# Editing a nanobody against a Crp-type helix-turn-helix protein

A tryptophan in a helix is the most distinctive residue of the site studied here, a patch of helices, strands and loops on an HTH crp-type domain-containing protein from Listeriaceae. The binder is a nanobody of 126 residues, numbered sequentially rather than by an antibody scheme. All structures and changes in binding come from a computational model of each variant's interface, and none is measured.

Target sequence: MENNNFIELQKGDKLAGNGEYIVLSGYLACHMSNHLLRFLREGERVMLDDRLLPKELGYSACTAVRLLKLDRSMASVLTEGRYREFEKELLSLMVERMDLLTLQKKQRLVRTLLKLGKEVGVLEGENCRIPKVWSQLELASYINCTREYLLCQKRILKEEGVILDSYQWVLMDWDKWVGKELSHSI

Starting nanobody: QVQLVESGGGLVQAGDSLRLSCAASGFNFKHYTMGWFRQALGKEREFVAVISGSDGKTYYTDSVKGRFTISRDNAKNTVYLQMNSLKPEDTAVYYCARSNRVGAALLRRPSDYNYWGQGTQVTVSS

Computed backbone of the complex, before any changes:
Amino acid sequence: MENNNFIELQKGDKLAGNGEYIVLSGYLACHMSNHLLRFLREGERVMLDDRLLPKELGYSACTAVRLLKLDRSMASVLTEGRYREFEKELLSLMVERMDLLTLQKKQRLVRTLLKLGKEVGVLEGENCRIPKVWSQLELASYINCTREYLLCQKRILKEEGVILDSYQWVLMDWDKWVGKELSHSI
Amino acid sequence: QVQLVESGGGLVQAGDSLRLSCAASGFNFKHYTMGWFRQALGKEREFVAVISGSDGKTYYTDSVKGRFTISRDNAKNTVYLQMNSLKPEDTAVYYCARSNRVGAALLRRPSDYNYWGQGTQVTVSS
Repeated sequence: MENNNFIELQKGDKLAGNGEYIVLSGYLACHMSNHLLRFLREGERVMLDDRLLPKELGYSACTAVRLLKLDRSMASVLTEGRYREFEKELLSLMVERMDLLTLQKKQRLVRTLLKLGKEVGVLEGENCRIPKVWSQLELASYINCTREYLLCQKRILKEEGVILDSYQWVLMDWDKWVGKELSHSI
Repeated sequence: QVQLVESGGGLVQAGDSLRLSCAASGFNFKHYTMGWFRQALGKEREFVAVISGSDGKTYYTDSVKGRFTISRDNAKNTVYLQMNSLKPEDTAVYYCARSNRVGAALLRRPSDYNYWGQGTQVTVSS
């Protein structure tokens, strides 16, 4: 009945065990120390290797998560190529985070909401709804601000008509949000 | 109302090329991720290709990589599937689909798509 290649994580669990995995369902957060870099969802590849990757690299479940651990024989044939591709992706994410942190905090929030909309957003009419995959604390940590600042900015953005008043982040007029990527205006 | 209308199917010989088109209307096309699926007689609908509305990135099932190219023209509200080096096993009804999800990288299942066209038949003879 049990299959030893399938891994199930509950919300909050951390992925343990070296290897390569594919996310079958749910959302998995990729962290460097306490800093959230991205999340991974169904079909995305996960690598964990405490010898070849930084010890600070880790993954935690944002929801219930199912993973498939890849067979050692298949993984060993392609490991070096996959390692290089993964390192390039990690560097890109780190540069993206560094560029984000050069911005004023309001601009960081707007750019991060646009990023989330592009990655996990669901289009509903002219608007884009972001499923709750990050807590307010995780979002505040990603953009390097306090939870209080985040809540204040949410109120301001709502008053400006750029988001809806809702539990989830709902970006009003997705066409304008995508256009703002070029102007930094808000 | 959302409409997706495929065209460009037909009967061709192995090795030939075809270009499928899918004309979209009733929504702001440029923001939506669009995909192509196919269904051979007696089989389940399977993923062929997808193109993102947000960044234009494309993804393909393994059996068509290097032979098929998905593209889009946002000015004409049209998505294309250029099919080169066609094989008899490519014979199927090809369906255009739209997902409400913005990110395209992993949209492989029919359940990831919310709207479908009527399909266009592609037949590849030996």

In the starting design, the binder's CDR1 lies against target residues L123, W174, D175 and V178, and CDR2 touches K118. CDR3 forms backbone hydrogen bonds with K118, G121 and L123 and reaches the stretch from R41 to E44. Edited residues always belong to the binder, and the partners named for them belong to the target. Each variant is built on and compared with the best design so far, and its edits are carried forward only where stated.

## K30→H and N100→Y

K30 in CDR1 forms a salt bridge with D175, and N100 in CDR3 pairs its backbone with L123. With both edits in place, predicted binding falls sharply. No reliable pose emerges. Histidine is mostly uncharged and tyrosine is much larger than asparagine, so either could be responsible.

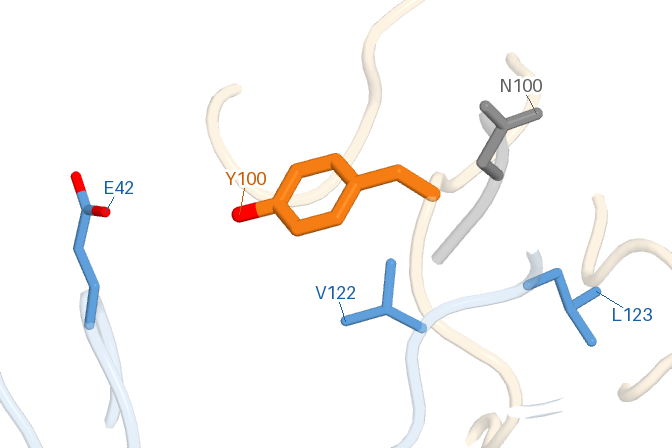
N100→Y near target E42, V122 and L123, with the old side chain gray, the new one orange and the target blue. Here and below, any dashes link polar atoms that lie close in one sampled model; the text goes by what most predictions agree on, which may be fewer bonds.

## H31→V and S54→Y

H31 in CDR1 rests on W174, D175 and V178 and hydrogen-bonds to D175, while S54 in CDR2 touches K118. The double change is predicted to hurt binding. Y54 adds contact with V178 and a hydrogen bond to E181, but V31 loses V178 and the bond to D175. The new contacts apparently fail to compensate.

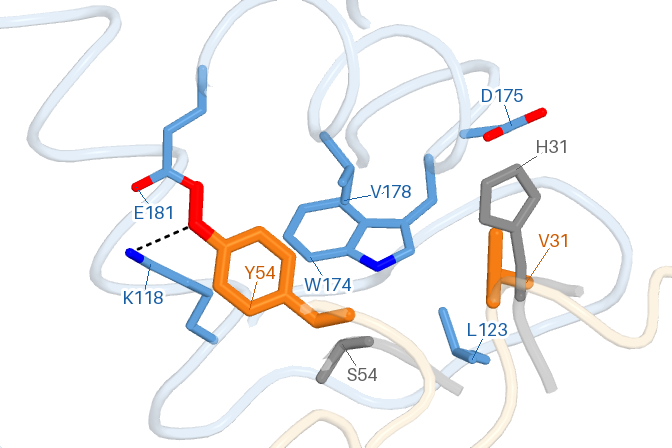
H31→V and S54→Y with target K118, W174, D175, V178 and E181.

## N100→D and D112→E

N100 bonds to the L123 backbone, whereas D112, also in CDR3, has no lasting partner. If these edits are engineered in, the target is expected to find the nanobody a much looser partner. D100 keeps the backbone bond, but the longer E112 approaches E42. Repulsion from this acidic patch is a plausible cause.

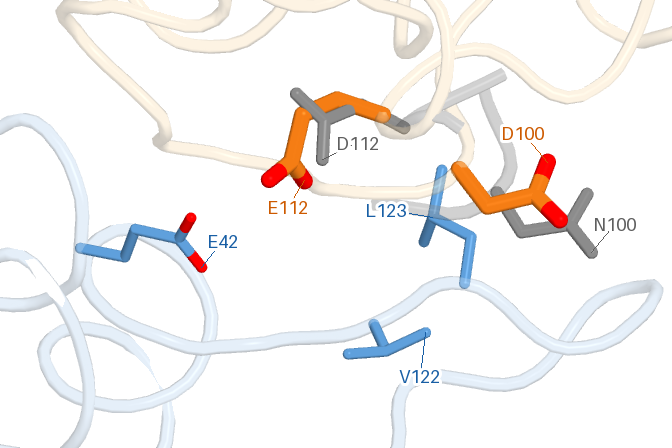
N100→D and D112→E near target E42, V122 and L123.

## S54→T and L106→I

S54 touches K118, and L106 in CDR3 lies against G43 and E44. Should both edits be made, predicted recognition deteriorates greatly. T54 still meets K118, while I106 retains only E44. Both new side chains branch near the backbone and may fit awkwardly, though so small a change in contacts hardly explains the loss.

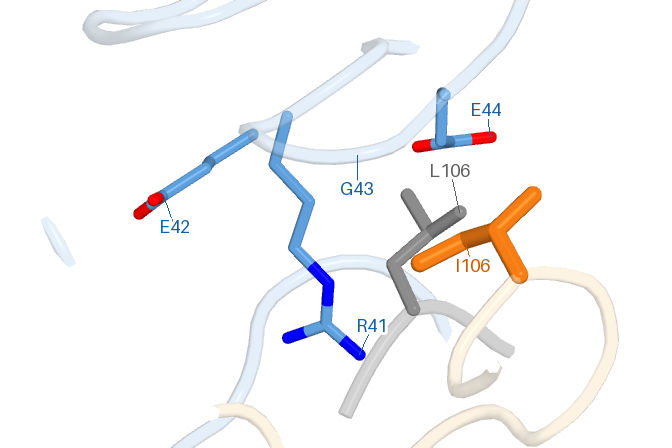
L106→I beside target R41, E42, G43 and E44.

## Y32→M and L106→Q

Y32 in CDR1 leans on L123, and L106 covers G43 and E44. With methionine and glutamine in their places, modelled binding drops steeply. The complex has no dependable pose. Losing the aromatic ring or making position 106 polar could each weaken the packing.

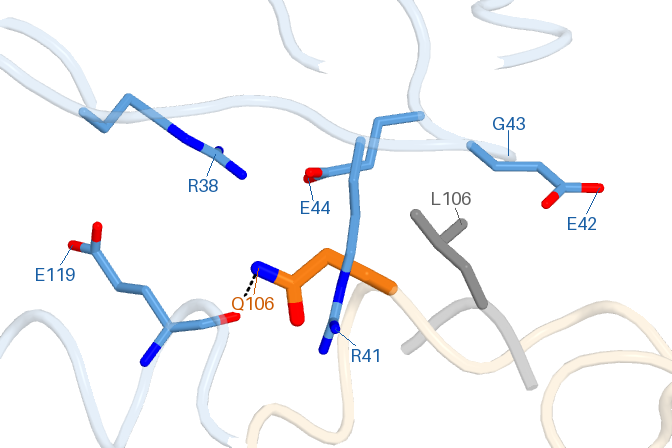
L106→Q near target R41, E42, G43 and E44.

## K30→H and Y32→V

These edits alter the CDR1 residues that meet D175 and L123, respectively. The change is predicted to hurt binding badly. The binder's placement becomes uncertain, perhaps because the loop gives up both a positive charge and a large nonpolar surface.

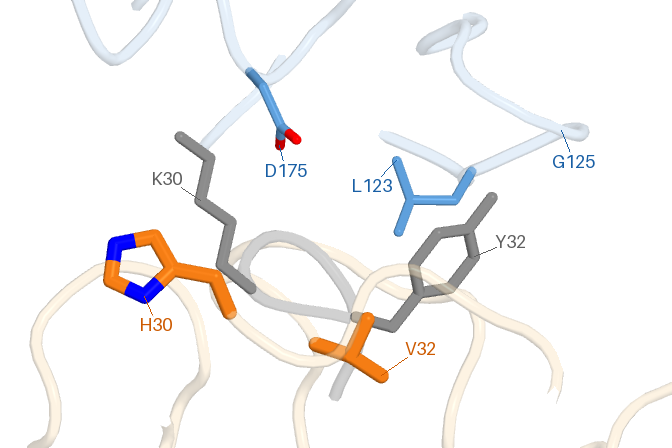
K30→H and Y32→V near target L123, G125 and D175.

## Y32→F and R109→K

Y32 contacts L123, and R109 in CDR3 forms a salt bridge with E42. If both are replaced, the model expects a looser partner for the target. F32 and K109 preserve those interactions, so the contacts leave the decline unexplained. The missing tyrosine hydroxyl is one candidate.

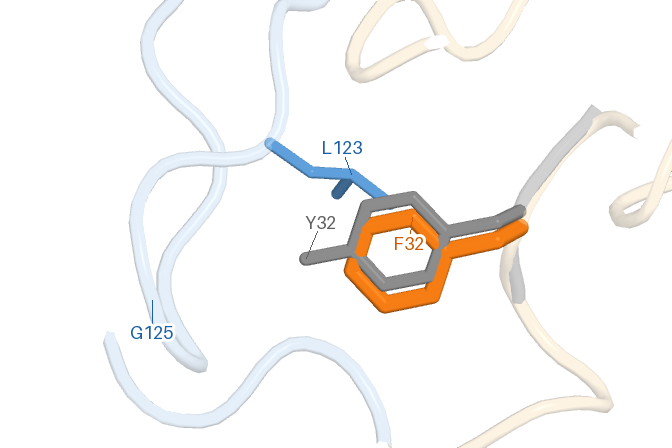
Y32→F beside target L123 and G125.

## N100→M and R101→L

N100 pairs with the L123 backbone, and its CDR3 neighbor R101 sits near the like-charged R41. Should both become hydrophobic, recognition is predicted to deteriorate severely. No trustworthy pose is found. Any relief of repulsion seems to be outweighed, possibly because these polar residues help shape the loop.

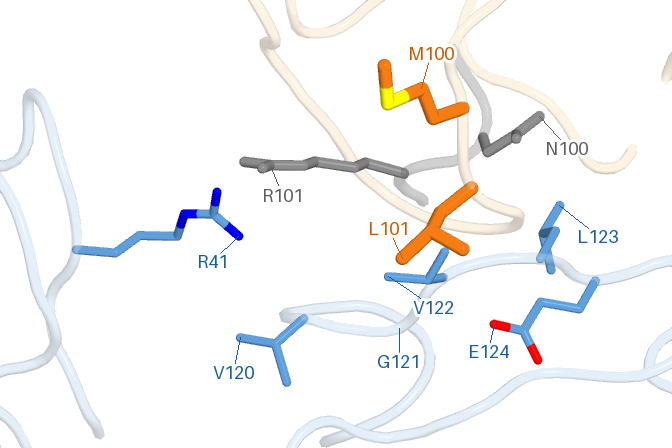
N100→M and R101→L, overlaid on the starting pose, near target R41, G121 and L123.

## H31→Y and V102→W

H31 contacts W174, D175 and V178, while V102 in CDR3 nestles among K118, G121 and L123 and bonds to the G121 backbone. With the larger rings in place, predicted binding falls a long way. The model cannot settle on a pose. Crowding is possible, since both side chains enlarge near W174.

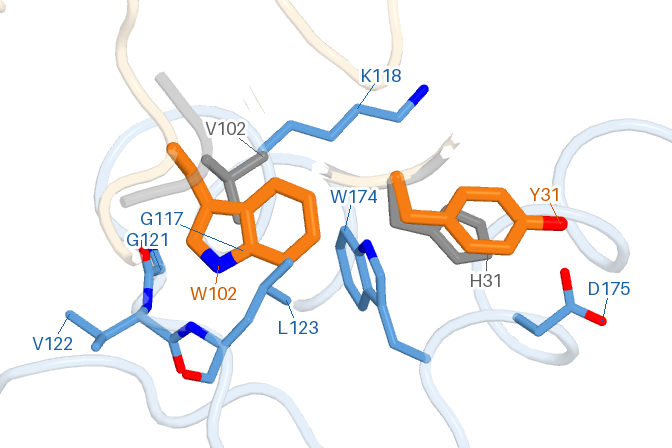
H31→Y and V102→W, overlaid on the starting pose, near target K118, L123, W174 and D175.

## S54→A and R109→N

S54 touches K118, and R109 pairs with E42. The change is roughly neutral for predicted binding. A54 still meets K118, whereas N109 has no persistent contact. Neither the serine hydroxyl nor this salt bridge appears essential.

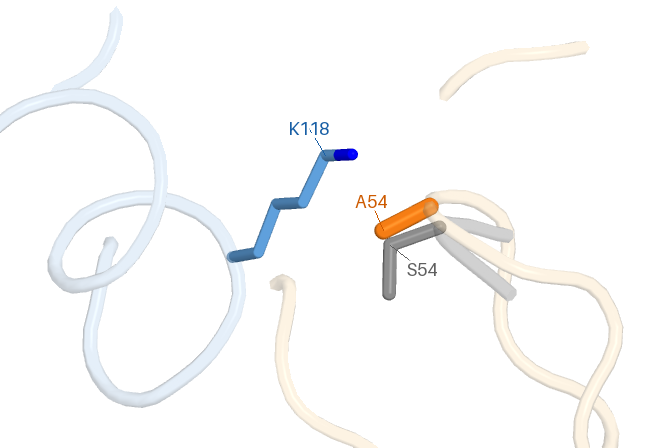
S54→A beside target K118.

## R101→D and V102→Q

R101 lies near R41, and V102 sits against K118, G121 and L123. If these edits are introduced, the nanobody is predicted to be a far looser partner. Its pose is unresolved. Aspartate could in principle attract R41, but the charge reversal or the polar glutamine may disturb the segment that pairs with the target backbone.

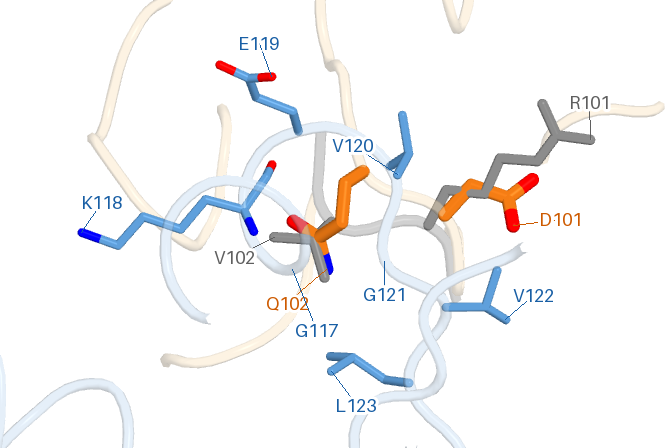
R101→D and V102→Q, overlaid on the starting pose, near target K118, G121 and L123.

## K30→R and R109→N

K30 and R109 form salt bridges with D175 and E42, respectively. Should both edits be made, modelled recognition deteriorates. R30 keeps its bridge, N109 lets go of the target, and binder G103 loses its backbone bond to K118. Since R109→N is tolerated alongside S54→A, suspicion falls on the bulkier R30, without proof.

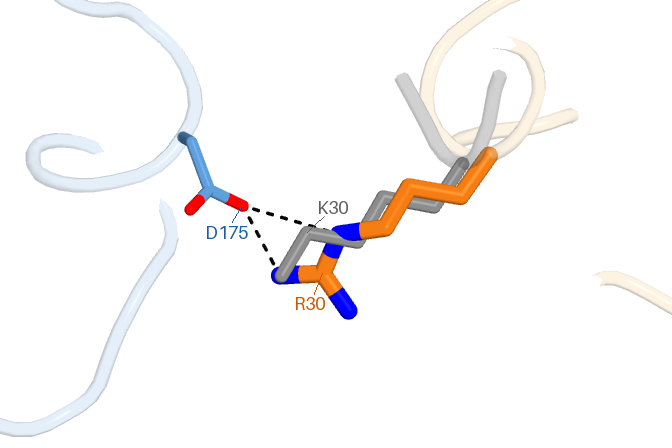
K30→R beside target D175.

## H31→I and R109→L

H31 rests on W174, D175 and V178, and R109 engages E42. With both edits in place, predicted binding stays about level. I31 now touches L123, E126 and D175, and binder N28 gains a hydrogen bond to E126. These CDR1 contacts may offset the loss of the E42 bridge and of the bond from binder G103 to K118.

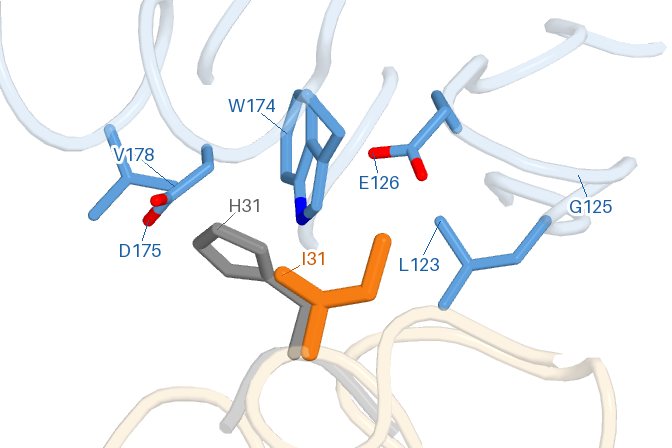
H31→I among target L123, E126, W174, D175 and V178.

## N100→S and L106→Y

N100 bonds to the L123 backbone, and L106 lies on G43 and E44. The change is expected to hurt binding greatly. No convincing pose remains. Every replacement of N100 has now fared poorly, hinting that its side chain supports the loop, although tyrosine may also be too large at position 106.

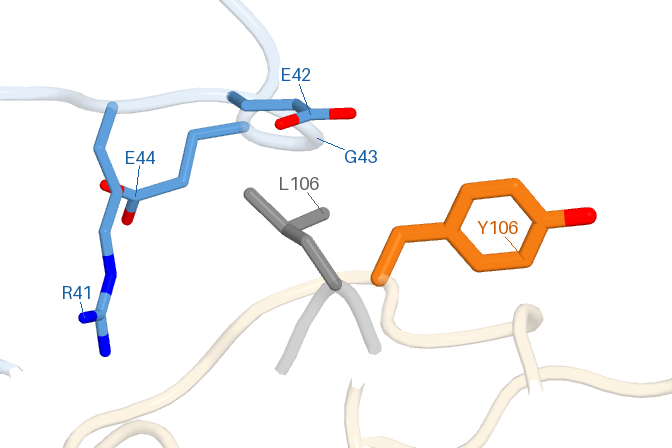
L106→Y beside target R41, E42, G43 and E44.

## S54→Q and G103→D

S54 touches K118, and G103 in CDR3 bonds to that residue's backbone. If both edits are built in, the target is predicted to find an essentially unchanged partner. Q54 keeps its contact, and D103 trades the backbone bond for a salt bridge with R41. The exchange seems even, suggesting that position 103 has room for a side chain.

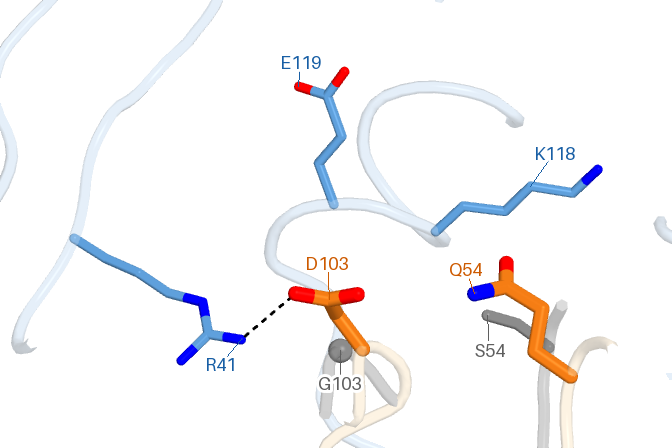
S54→Q and G103→D with target R41, K118 and E119.

## G103→A and L106→G

G103 bonds to the K118 backbone, while L106 covers G43 and E44. Should both edits be made, predicted recognition improves. G106 only grazes E42 and G43, but the backbones of binder A103 and A105 now hydrogen-bond to R41, and binder Y32 bonds to the G125 backbone. Removing the leucine may let the loop settle around R41, although the edits cannot be credited separately. Both are carried forward in what becomes the best design so far.

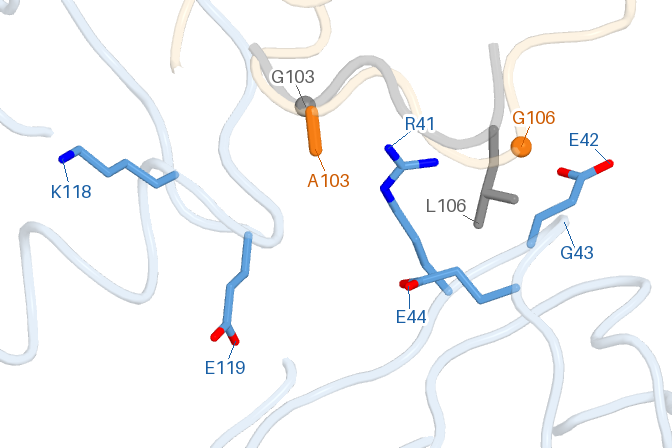
G103→A and L106→G with target R41, E42, G43 and K118.

## V102→Y and A103→I

V102 now touches K118, G121, L123 and W174 and bonds to the G121 backbone, while A103 bonds to R41. With both edits in place, predicted binding rises. The pose shifts: Y102 lies against K118 and W174, and I103 keeps the R41 bond while adding contact with K118 and E119. Binder R101 gains hydrogen bonds to the V120 and G121 backbones, and binder Y32 switches its bond from G125 to D175.

The larger side chains probably cover the tryptophan and the nonpolar stems of the lysine and glutamate more fully. That appears to outweigh the loss of the G121 backbone pairing, the K30 bridge to D175 and the H31 contact with W174. Both edits are carried forward.

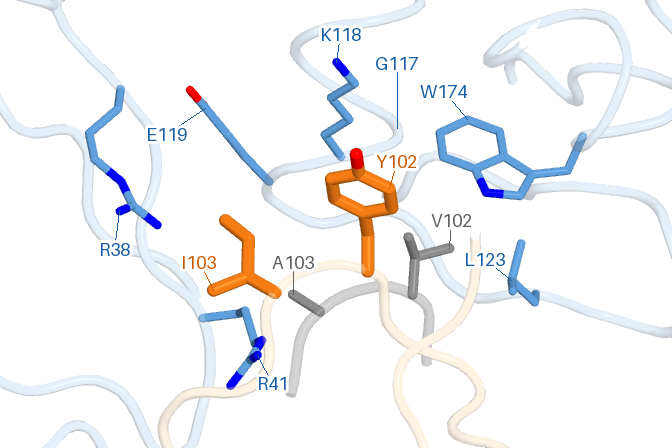
V102→Y and A103→I with target R41, K118, E119 and W174.

## Y32→G and N114→L

Y32 now lies against L123, W174 and D175 and hydrogen-bonds to D175, while N114 in CDR3 bonds to the L123 backbone. The change is predicted to hurt binding severely. No reliable pose survives. Glycine removes the ring and leucine offers no side-chain hydrogen bond, so both probably loosen the grip around L123.

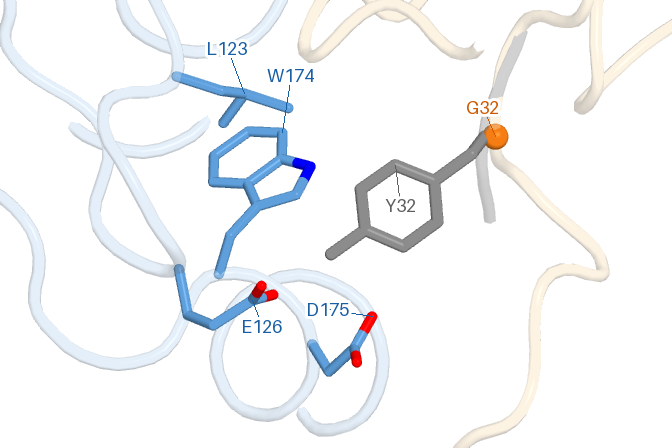
Y32→G, overlaid on the preceding best pose, near target L123, W174 and D175.

## What the target wants from a binder

The best design overall carries V102→Y, G103→I and L106→G. It has a confidently modelled interface and is predicted to bind far better than the starting nanobody.

Final nanobody: QVQLVESGGGLVQAGDSLRLSCAASGFNFKHYTMGWFRQALGKEREFVAVISGSDGKTYYTDSVKGRFTISRDNAKNTVYLQMNSLKPEDTAVYYCARSNRYIAAGLRRPSDYNYWGQGTQVTVSS

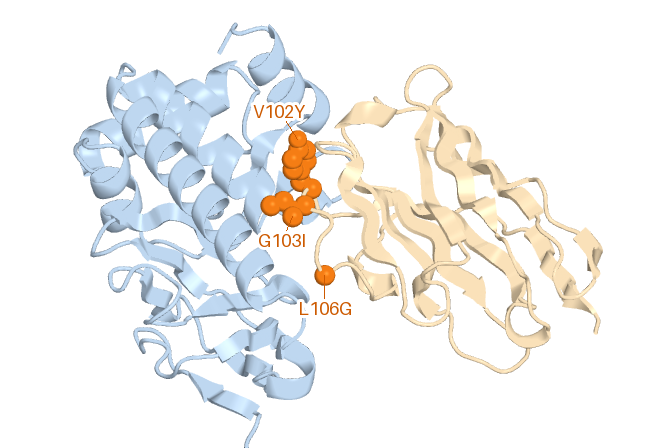
The final complex, with the target pale blue, the binder pale orange and the side chains that differ from the start as orange spheres.

The predictions favor a binder whose CDR3 covers target K118, E119 and W174, with tyrosine at position 102 and hydrophobic isoleucine at 103. They favor glycine at 106, in a loop whose backbone at 103 and 105 hydrogen-bonds to target R41. Binder R101 is worth keeping despite the nearby positive charge, since it bonds to the target's V120 and G121 backbones.

Around target L123 and D175, the predictions favor tyrosine at binder position 32, for its ring and hydroxyl, and asparagines at 100 and 114, which engage the L123 backbone. Binder H31 adds a bond to D175, although isoleucine is tolerated there in one variant. The salt bridges from binder positions 30 and 109 appear dispensable, and position 54 accepts alanine or glutamine without evident gain.

The edits to avoid are replacements of binder Y32, N100 or R101, tryptophan or glutamine at 102, isoleucine, glutamine or tyrosine at 106, and an acid reaching toward target E42. Because every variant pairs two edits, these preferences are inferences from combinations.